Client: The target is a DUF4279 domain-containing protein from unclassified Butyrivibrio, possibly one domain of a longer protein. Its sequence is: MKEVLMISGDIVFKIVDNVEIKVDTINGIDPTKLVKRGEIKKFGRESKNLWSHVEHFNNNNEFELHFLEMLTKLCENPENVHQLMETYEYVGITIYIRSDYGQIGWEFSPEMISMIAALGCEVSIDILSGGMVLDN
The starting binder is a 72-residue minibinder: SSKFLNLLTSKEQKKAEEATRRGLFSYDPDLELNAVKFVRSMVKKQIKKRGLPASVKEQMDRFFDTVESLVN

Modelled complex:
Amino acid sequence: MKEVLMISGDIVFKIVDNVEIKVDTINGIDPTKLVKRGEIKKFGRESKNLWSHVEHFNNNNEFELHFLEMLTKLCENPENVHQLMETYEYVGITIYIRSDYGQIGWEFSPEMISMIAALGCEVSIDILSGGMVLDN
Amino acid sequence: SSKFLNLLTSKEQKKAEEATRRGLFSYDPDLELNAVKFVRSMVKKQIKKRGLPASVKEQMDRFFDTVESLVN
Repeated sequence: MKEVLMISGDIVFKIVDNVEIKVDTINGIDPTKLVKRGEIKKFGRESKNLWSHVEHFNNNNEFELHFLEMLTKLCENPENVHQLMETYEYVGITIYIRSDYGQIGWEFSPEMISMIAALGCEVSIDILSGGMVLDN
Repeated sequence: SSKFLNLLTSKEQKKAEEATRRGLFSYDPDLELNAVKFVRSMVKKQIKKRGLPASVKEQMDRFFDTVESLVN
């Protein structure tokens, strides 16, 4: 069996809307990035407001630990997350993965899957893979 | 910068351009940042593979630190 090759990237819990996002902290999670509507302007259009918390990972173990921690905090009071989902246009998690290698993988534990289901928000995965091959 | 992108193979350049373009059109600063870090990793590997001096790696780091700050 081939060894699973290392990934790195970011786990991002985010709120996106054209209206003002009136959130300081959610379940003890502080924002790490705030973007005001219009700060990013491209092609005659403006960005929306963004409230996000970013957790960086450098390998598969860090991905597992950081994602479990984020999900655990959100699930301590899922009603707060559900209220955000009712209030704002988009509330969700995106996992941004990058790797130099073409053969990569990661795992979602049963606990992660259960917590994602309880939150009910979208979890998106975005991958950039370089296509390198390990030595034979 | 075209200086560092020229270190990449033709295939790597195409991947870097695609990732950068996708990030740009997304209006997603985290996608843009991931694209920048992806390109940085490819350039870093080519610097190592070619045995380029530490001064080149330092220049690359300063450039990508600046780019990451701008998109973050």
How does it sit on the target?

Consultant: Two of the binder's helices do most of the work. On helix 2, K15 hydrogen-bonds to the backbone of the target's S129 and G130, A19 rests on L128, and R22 forms a salt bridge with D126. Near the end of that helix, L24 and F25 lie against the target's F43, and L24's backbone hydrogen-bonds to K42. In the loop that follows, Y27 reaches K42 and R45, while D28 pairs with K14. Helix 3 then crosses the target's strands. P29 meets K33, I40 and L50; D30 pairs with K33 beside V12 and Y96; E32 pairs with K42. N34 sits on Y96 and R98, F38 covers R98, L128, S129 and G130, and S41 and K45 both engage D100. N72, at the far end, hydrogen-bonds to K33. Keep in mind that these structures and binding calls are all computed; none has been measured.

Client: Start with A19T + R22Q + N34L. Give me a call: keep, cut, or indifferent?

Consultant: Cut; predicted binding falls sharply, and the baseline stays as it is. Originally A19 touches the target's L128, R22 pairs with D126, and N34 hydrogen-bonds to R98 and to the backbone of I97. With all three swaps, the model finds no placement it trusts, so there are no new contacts to read. A likely factor is lost polarity: Q22 has no charge to offer D126, and L34 cannot hydrogen-bond through its side chain. The design doesn't separate the three.

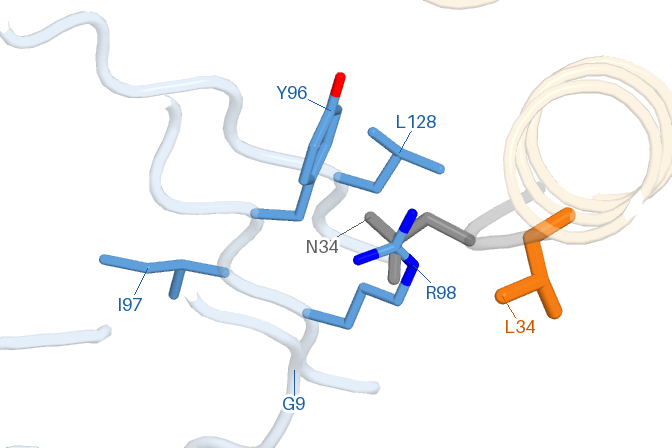
Close-up of N34L near the target's Y96, I97, R98 and L128, with the old side chain in gray, the new one in orange and the target's residues in blue. The close-ups each come from a single predicted structure, whose polar contacts are dashed; only those that persist from model to model count as bonds in the text.

Client: Should I prioritize Y27D + E32D + F38L when choosing which binders to make?

Consultant: No, deprioritize it; binding is predicted to be far weaker, so none of these swaps is carried forward. In the baseline, Y27 hydrogen-bonds to the backbone of the target's K42 and lies along R45, E32 pairs with K42, and F38 covers the R98 to G130 patch. The variant has no reliable pose. D32 keeps the negative charge on a shorter side chain, and L38 stays greasy but loses the aromatic ring. Perhaps reach and ring both matter here, though the swaps can't be told apart.

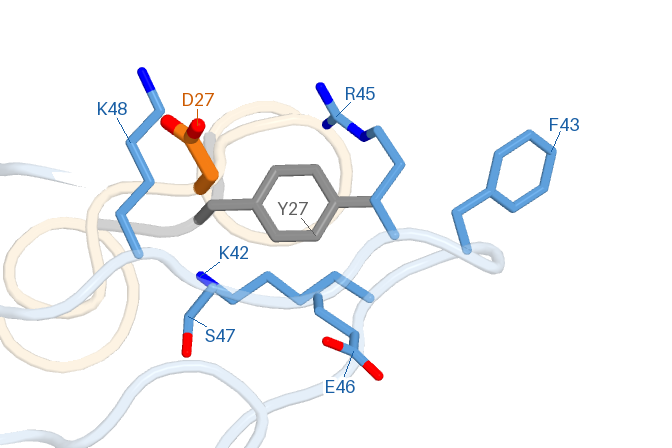
Close-up of Y27D beside the target's K42, F43 and R45.

Client: Is the effect of L24D + F25L + D30Q on affinity positive, negative, or null?

Consultant: Negative by prediction, and strongly so; the baseline holds. L24 and F25 both lie on the target's F43, and D30 pairs with K33 next to V12 and Y96. Once they become D24, L25 and Q30, the computed complex loses its defined arrangement. One plausible reason is that D24 puts a charge where a greasy side chain met F43. Q30 also gives up the charge that faced K33, so the blame stays shared.

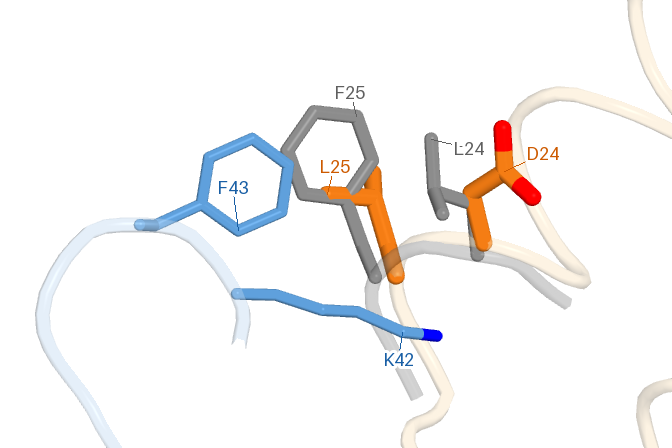
Close-up of L24D and F25L near the target's K42 and F43, with the variant laid onto the earlier design's pose.

Client: Would the K15Q + F38W variant be preferred over the baseline for engaging the target?

Consultant: No, the baseline is predicted to bind better, by a plain margin, and it stays. Q15 keeps a hydrogen bond to the backbone of the target's S129 but loses K15's contact with G130. W38 holds everything F38 touched and adds hydrogen bonds to the backbone of S99 and L128. Elsewhere, L24's backbone hydrogen bond to K42 disappears. The extra contacts at W38 don't account for a worse result, and the pairing hides which swap costs more.

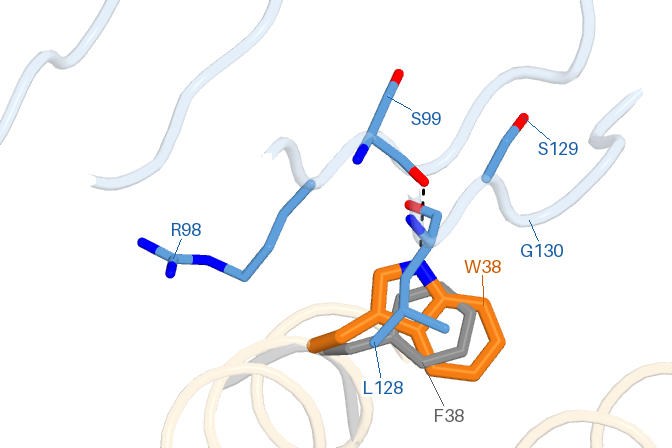
Close-up of F38W against the target's R98, S99, L128, S129 and G130.

Client: Next, R22M + F38M + N72D. Keep, cut, or indifferent?

Consultant: Cut; the model expects much poorer binding, and the baseline is unchanged. R22 pairs with the target's D126, F38 spans R98, L128, S129 and G130, and N72 hydrogen-bonds to K33. The variant yields no dependable interface. M22 has no charge for D126, which probably hurts. D72 could in principle suit the positive K33, but that evidently doesn't rescue the combination.

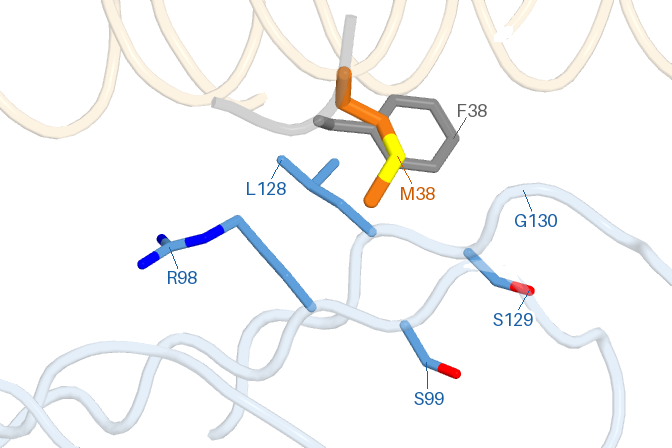
Close-up of F38M near the target's R98, S99, L128, S129 and G130.

Client: D30K is a single swap. Should I prioritize it?

Consultant: No, leave it low on the list; predicted binding drops heavily, and D30 stays in the baseline. D30 pairs with the target's K33 and also touches V12 and Y96. With K30, confidence in the pose is gone. Because nothing else changes, the loss belongs to this swap. The likely reason is charge: a lysine now faces K33, so attraction gives way to repulsion.

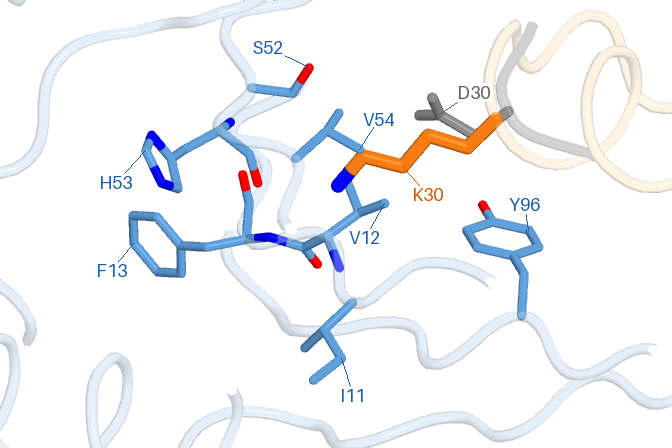
Close-up of D30K near the target's V12, V54 and Y96, with the variant laid onto the earlier design's pose.

Client: Is the effect of N34H on affinity positive, negative, or null?

Consultant: Positive, as predicted, and H34 joins the baseline. N34 touches the target's Y96 and R98, with hydrogen bonds to R98 and to the backbone of I97. H34 trades the I97 bond for one to the backbone of D126, keeps the one to R98, and spreads over Y96, I97, R98 and L128. D28 loses its hydrogen bond to Y96, but the balance is still favorable. Histidine probably suits this spot because it is both aromatic and polar.

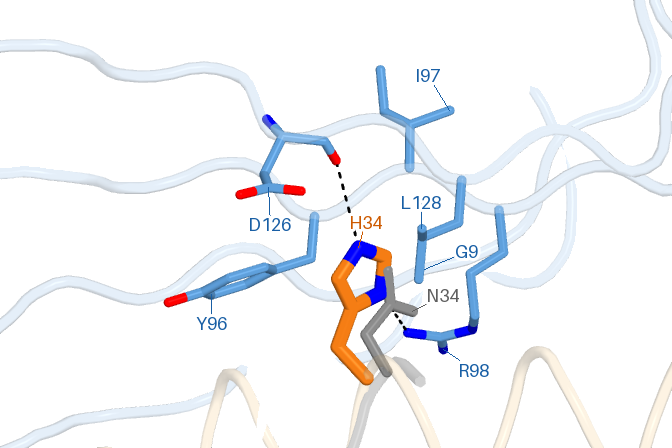
Close-up of N34H among the target's Y96, I97, R98, D126 and L128.

Client: With H34 in place, would the K15H variant be preferred over the baseline?

Consultant: No; neither is predicted to bind better, so K15 stays. K15 hydrogen-bonds to the backbone of the target's S129 and G130, whereas H15 only grazes L128 and S129. L24's backbone hydrogen bond to K42 goes too. Losing those contacts without a penalty suggests that K15 contributes little to the prediction. The contacts alone would have implied a loss.

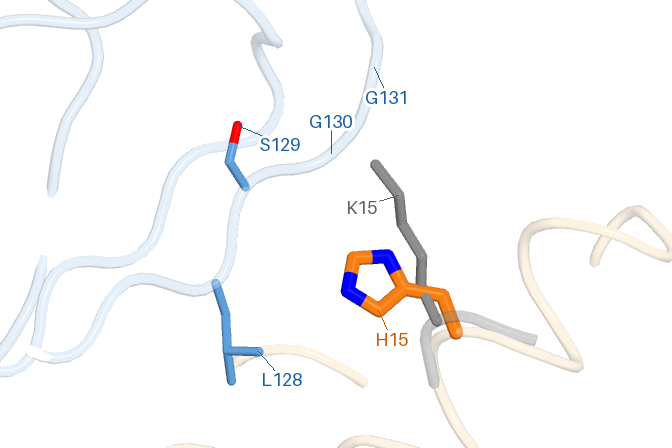
Close-up of K15H near the target's L128, S129 and G130.

Client: Give me a call on L24E + E32Q + F38R.

Consultant: Cut; binding is predicted to be far worse, and the baseline stands. L24 lies on the target's K42 and F43, E32 pairs with K42, and F38 covers R98 and the L128 to G130 stretch. None of that survives in a trustworthy pose. R38 would bring a positive charge to R98, a probable source of repulsion, while Q32 drops the charge that held K42. Which swap matters most is left open.

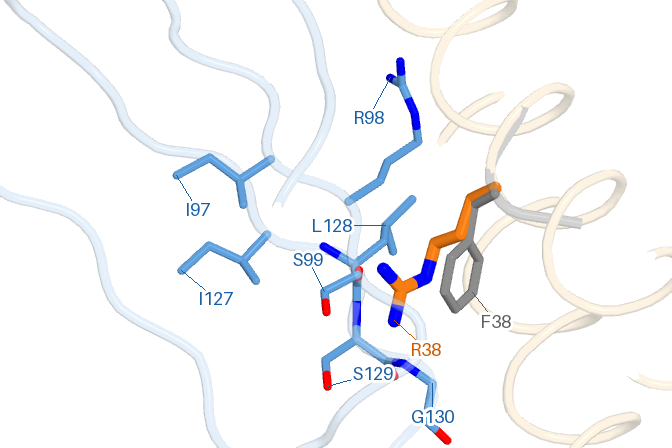
Close-up of F38R near the target's R98, L128, S129 and G130, with the variant laid onto the earlier design's pose.

Client: Should P29D + F38P + N72H be a priority?

Consultant: No, pass over it; the predicted loss is large, and nothing carries forward. P29 nestles among the target's K33, I40 and L50, F38 holds its usual patch, and N72 is now only near K33. The variant gives no confident interface. P38 is a reasonable suspect, since proline tends to disrupt the middle of a helix and also removes the aromatic ring. D29 places a charge near greasy I40 and L50, so it may contribute.

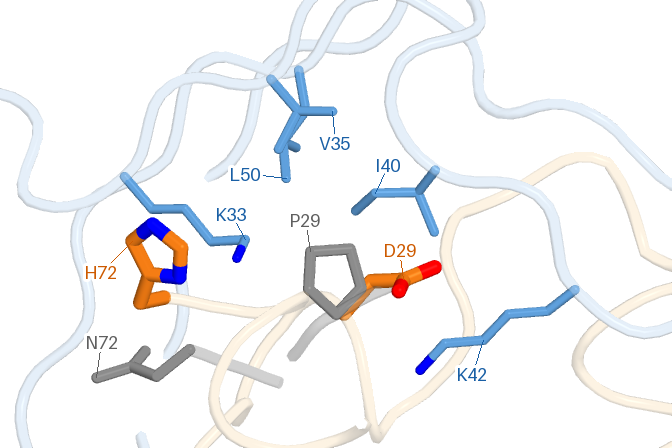
Close-up of P29D and N72H near the target's K33, I40 and L50.

Client: And E32Q + S41E: positive, negative, or null for affinity?

Consultant: Negative, on the model's reading, though short of a collapse; the baseline remains. E32's salt bridge with the target's K42 shrinks to a glancing touch from Q32. S41's hydrogen bond to D100 vanishes, and E41 finds no stable partner. K15 also loses its bond to the backbone of G130, and L24 its contact with K42. E41 probably suffers from like charge beside D100, but the two swaps arrive together.

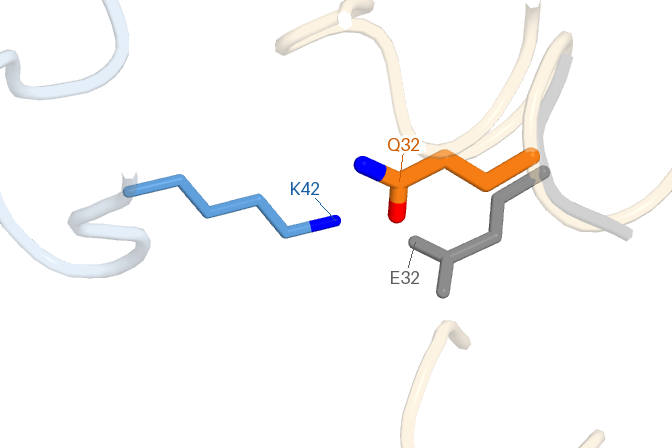
Close-up of E32Q beside the target's K42.

Client: Would A19L + F25K + F38M be preferred over the baseline?

Consultant: No, the baseline is predicted to bind better, and it is kept. L19 still touches the target's L128, as A19 did. K25 loses F25's contact with F43, and M38 keeps R98, L128 and S129 but not G130. The backbone hydrogen bonds from L24 to K42 and from K15's side chain to G130 also go. Swapping a greasy ring for a charge at 25 is a likely cost, but not an isolated one.

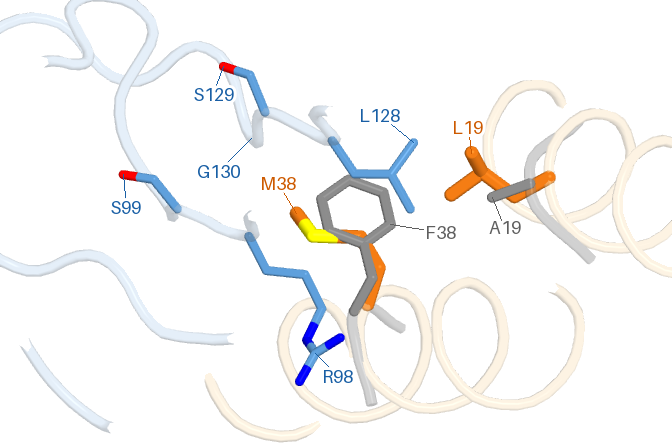
Close-up of F38M and A19L near the target's R98, L128, S129 and G130.

Client: M42L + K45V: keep, cut, or indifferent?

Consultant: Keep; predicted binding improves, and both L42 and V45 enter the baseline. M42 has only slight contact with the target's D100 and G130, and L42 has only slight contact with G130. K45 touches D100 and M132 and hydrogen-bonds to Y101; V45 keeps the first two and loses the bond. The contacts don't explain the gain, and the swaps can't be separated.

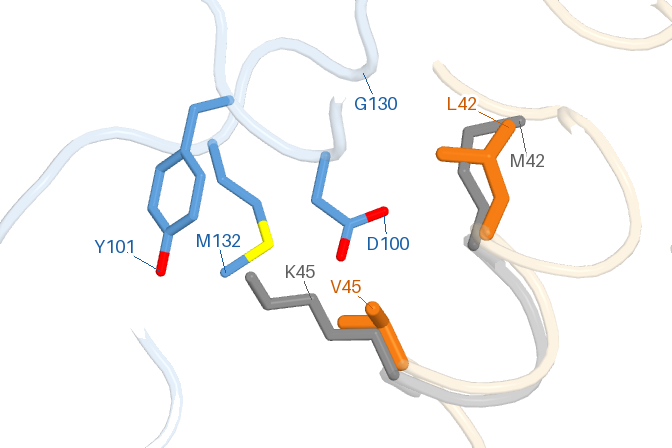
Close-up of K45V and M42L near the target's D100, Y101, G130 and M132.

Client: From that baseline, should I prioritize Y27G + D30F + V45R?

Consultant: Yes, prioritize it; binding is predicted to rise, and all three swaps are carried forward. G27 gives up most of Y27's contact with the target's K42, R45 and S47. F30 loses D30's salt bridge with K33 but spreads across V12, K14, K33, L50, S52, V54 and Y96. R45 adds a salt bridge with D100 and still touches M132. D28 loses its pairing with K14. The broad greasy contact at F30 is the likeliest source of the gain, with R45's charge a second candidate.

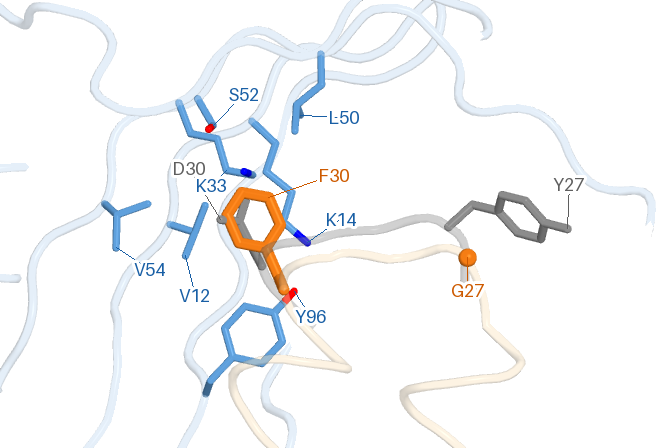
Close-up of D30F and Y27G near the target's V12, K33, L50, V54 and Y96.

Client: Is the effect of F25A + P29M + F30H positive, negative, or null?

Consultant: Null; the model sees about the same binding, and the baseline doesn't change. A25 loses F25's contact with the target's F43 but keeps the backbone hydrogen bond to R45. M29 swaps I40 for L50. H30 hydrogen-bonds to S52 but no longer reaches L50 or V54. D28 regains its salt bridge with K14, while E32 loses its own with K42. These gains and losses may offset one another.

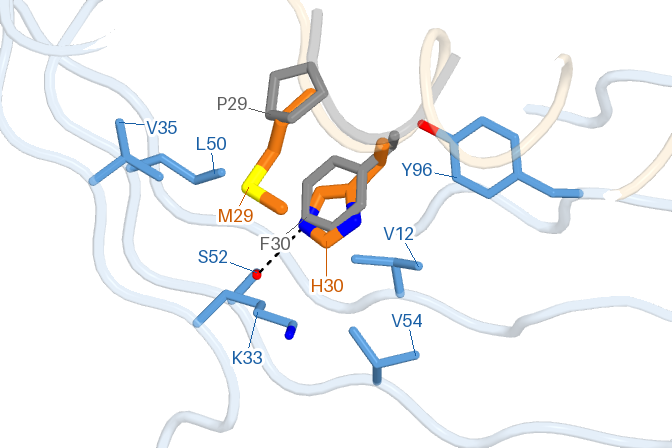
Close-up of F30H and P29M near the target's V12, K33, L50, S52, V54 and Y96.

Client: Would K15L + F25A + E32Q be preferred over the baseline?

Consultant: No; neither is predicted to bind better, so the baseline is retained. L15 still touches the target's G130 but loses the hydrogen bond to S129's backbone. A25 has no lasting contact, and Q32 merely brushes R45 in place of E32's salt bridge with K42. D28 pairs with K14 again, which may compensate in part.

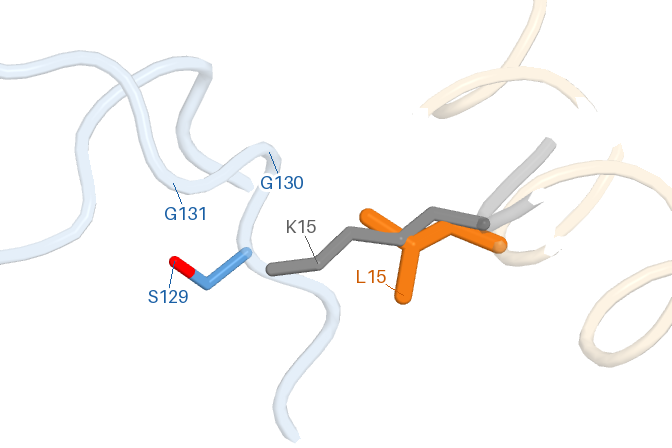
Close-up of K15L near the target's S129 and G130.

Client: So where does the baseline end up, and what does this target want from a binder?

Consultant: The best design carries Y27G, D30F, N34H, M42L and K45R, and is predicted to bind far better than the starting one: SSKFLNLLTSKEQKKAEEATRRGLFSGDPFLELHAVKFVRSLVKRQIKKRGLPASVKEQMDRFFDTVESLVN

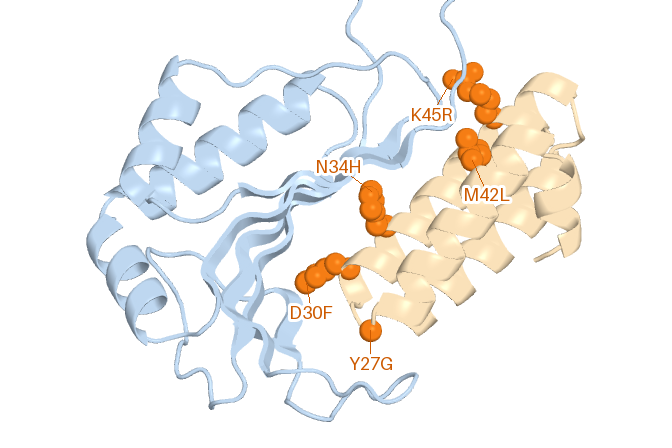
The whole final complex, with the target in pale blue, the binder in pale orange and the side chains that differ from the start as orange spheres.

Consultant: The predictions favor a helix 3 that lays aromatic side chains across the target's strands. At 38, keep phenylalanine: every design that replaces it is predicted to be worse, though always alongside other swaps. At 34, use an aromatic that can also hydrogen-bond; histidine earns that on its own. At 30, a broad greasy ring looks good beside V12, L50, V54 and Y96, histidine appears tolerable, and lysine facing K33 is the clearest thing to avoid.

Around the edge, match charges. R22 opposite D126 is worth keeping, since both designs that neutralize it fail badly, albeit in company. Arginine at 45 suits D100, although valine there also features in an improved design. Avoid a negative charge at 41, near that same D100; that advice rests on one paired design. At 24, stay greasy against F43, as both acidic replacements sit in designs that collapse.

Other positions look more forgiving. K15 can become histidine at no predicted cost, and alanine at 25 appears in two designs that hold level, though lysine there is riskier. E32's pairing with K42 seems helpful but not essential: its loss accompanies both poor and neutral results. At 29, methionine is tolerated in one combination, while aspartate appears only in a failed one.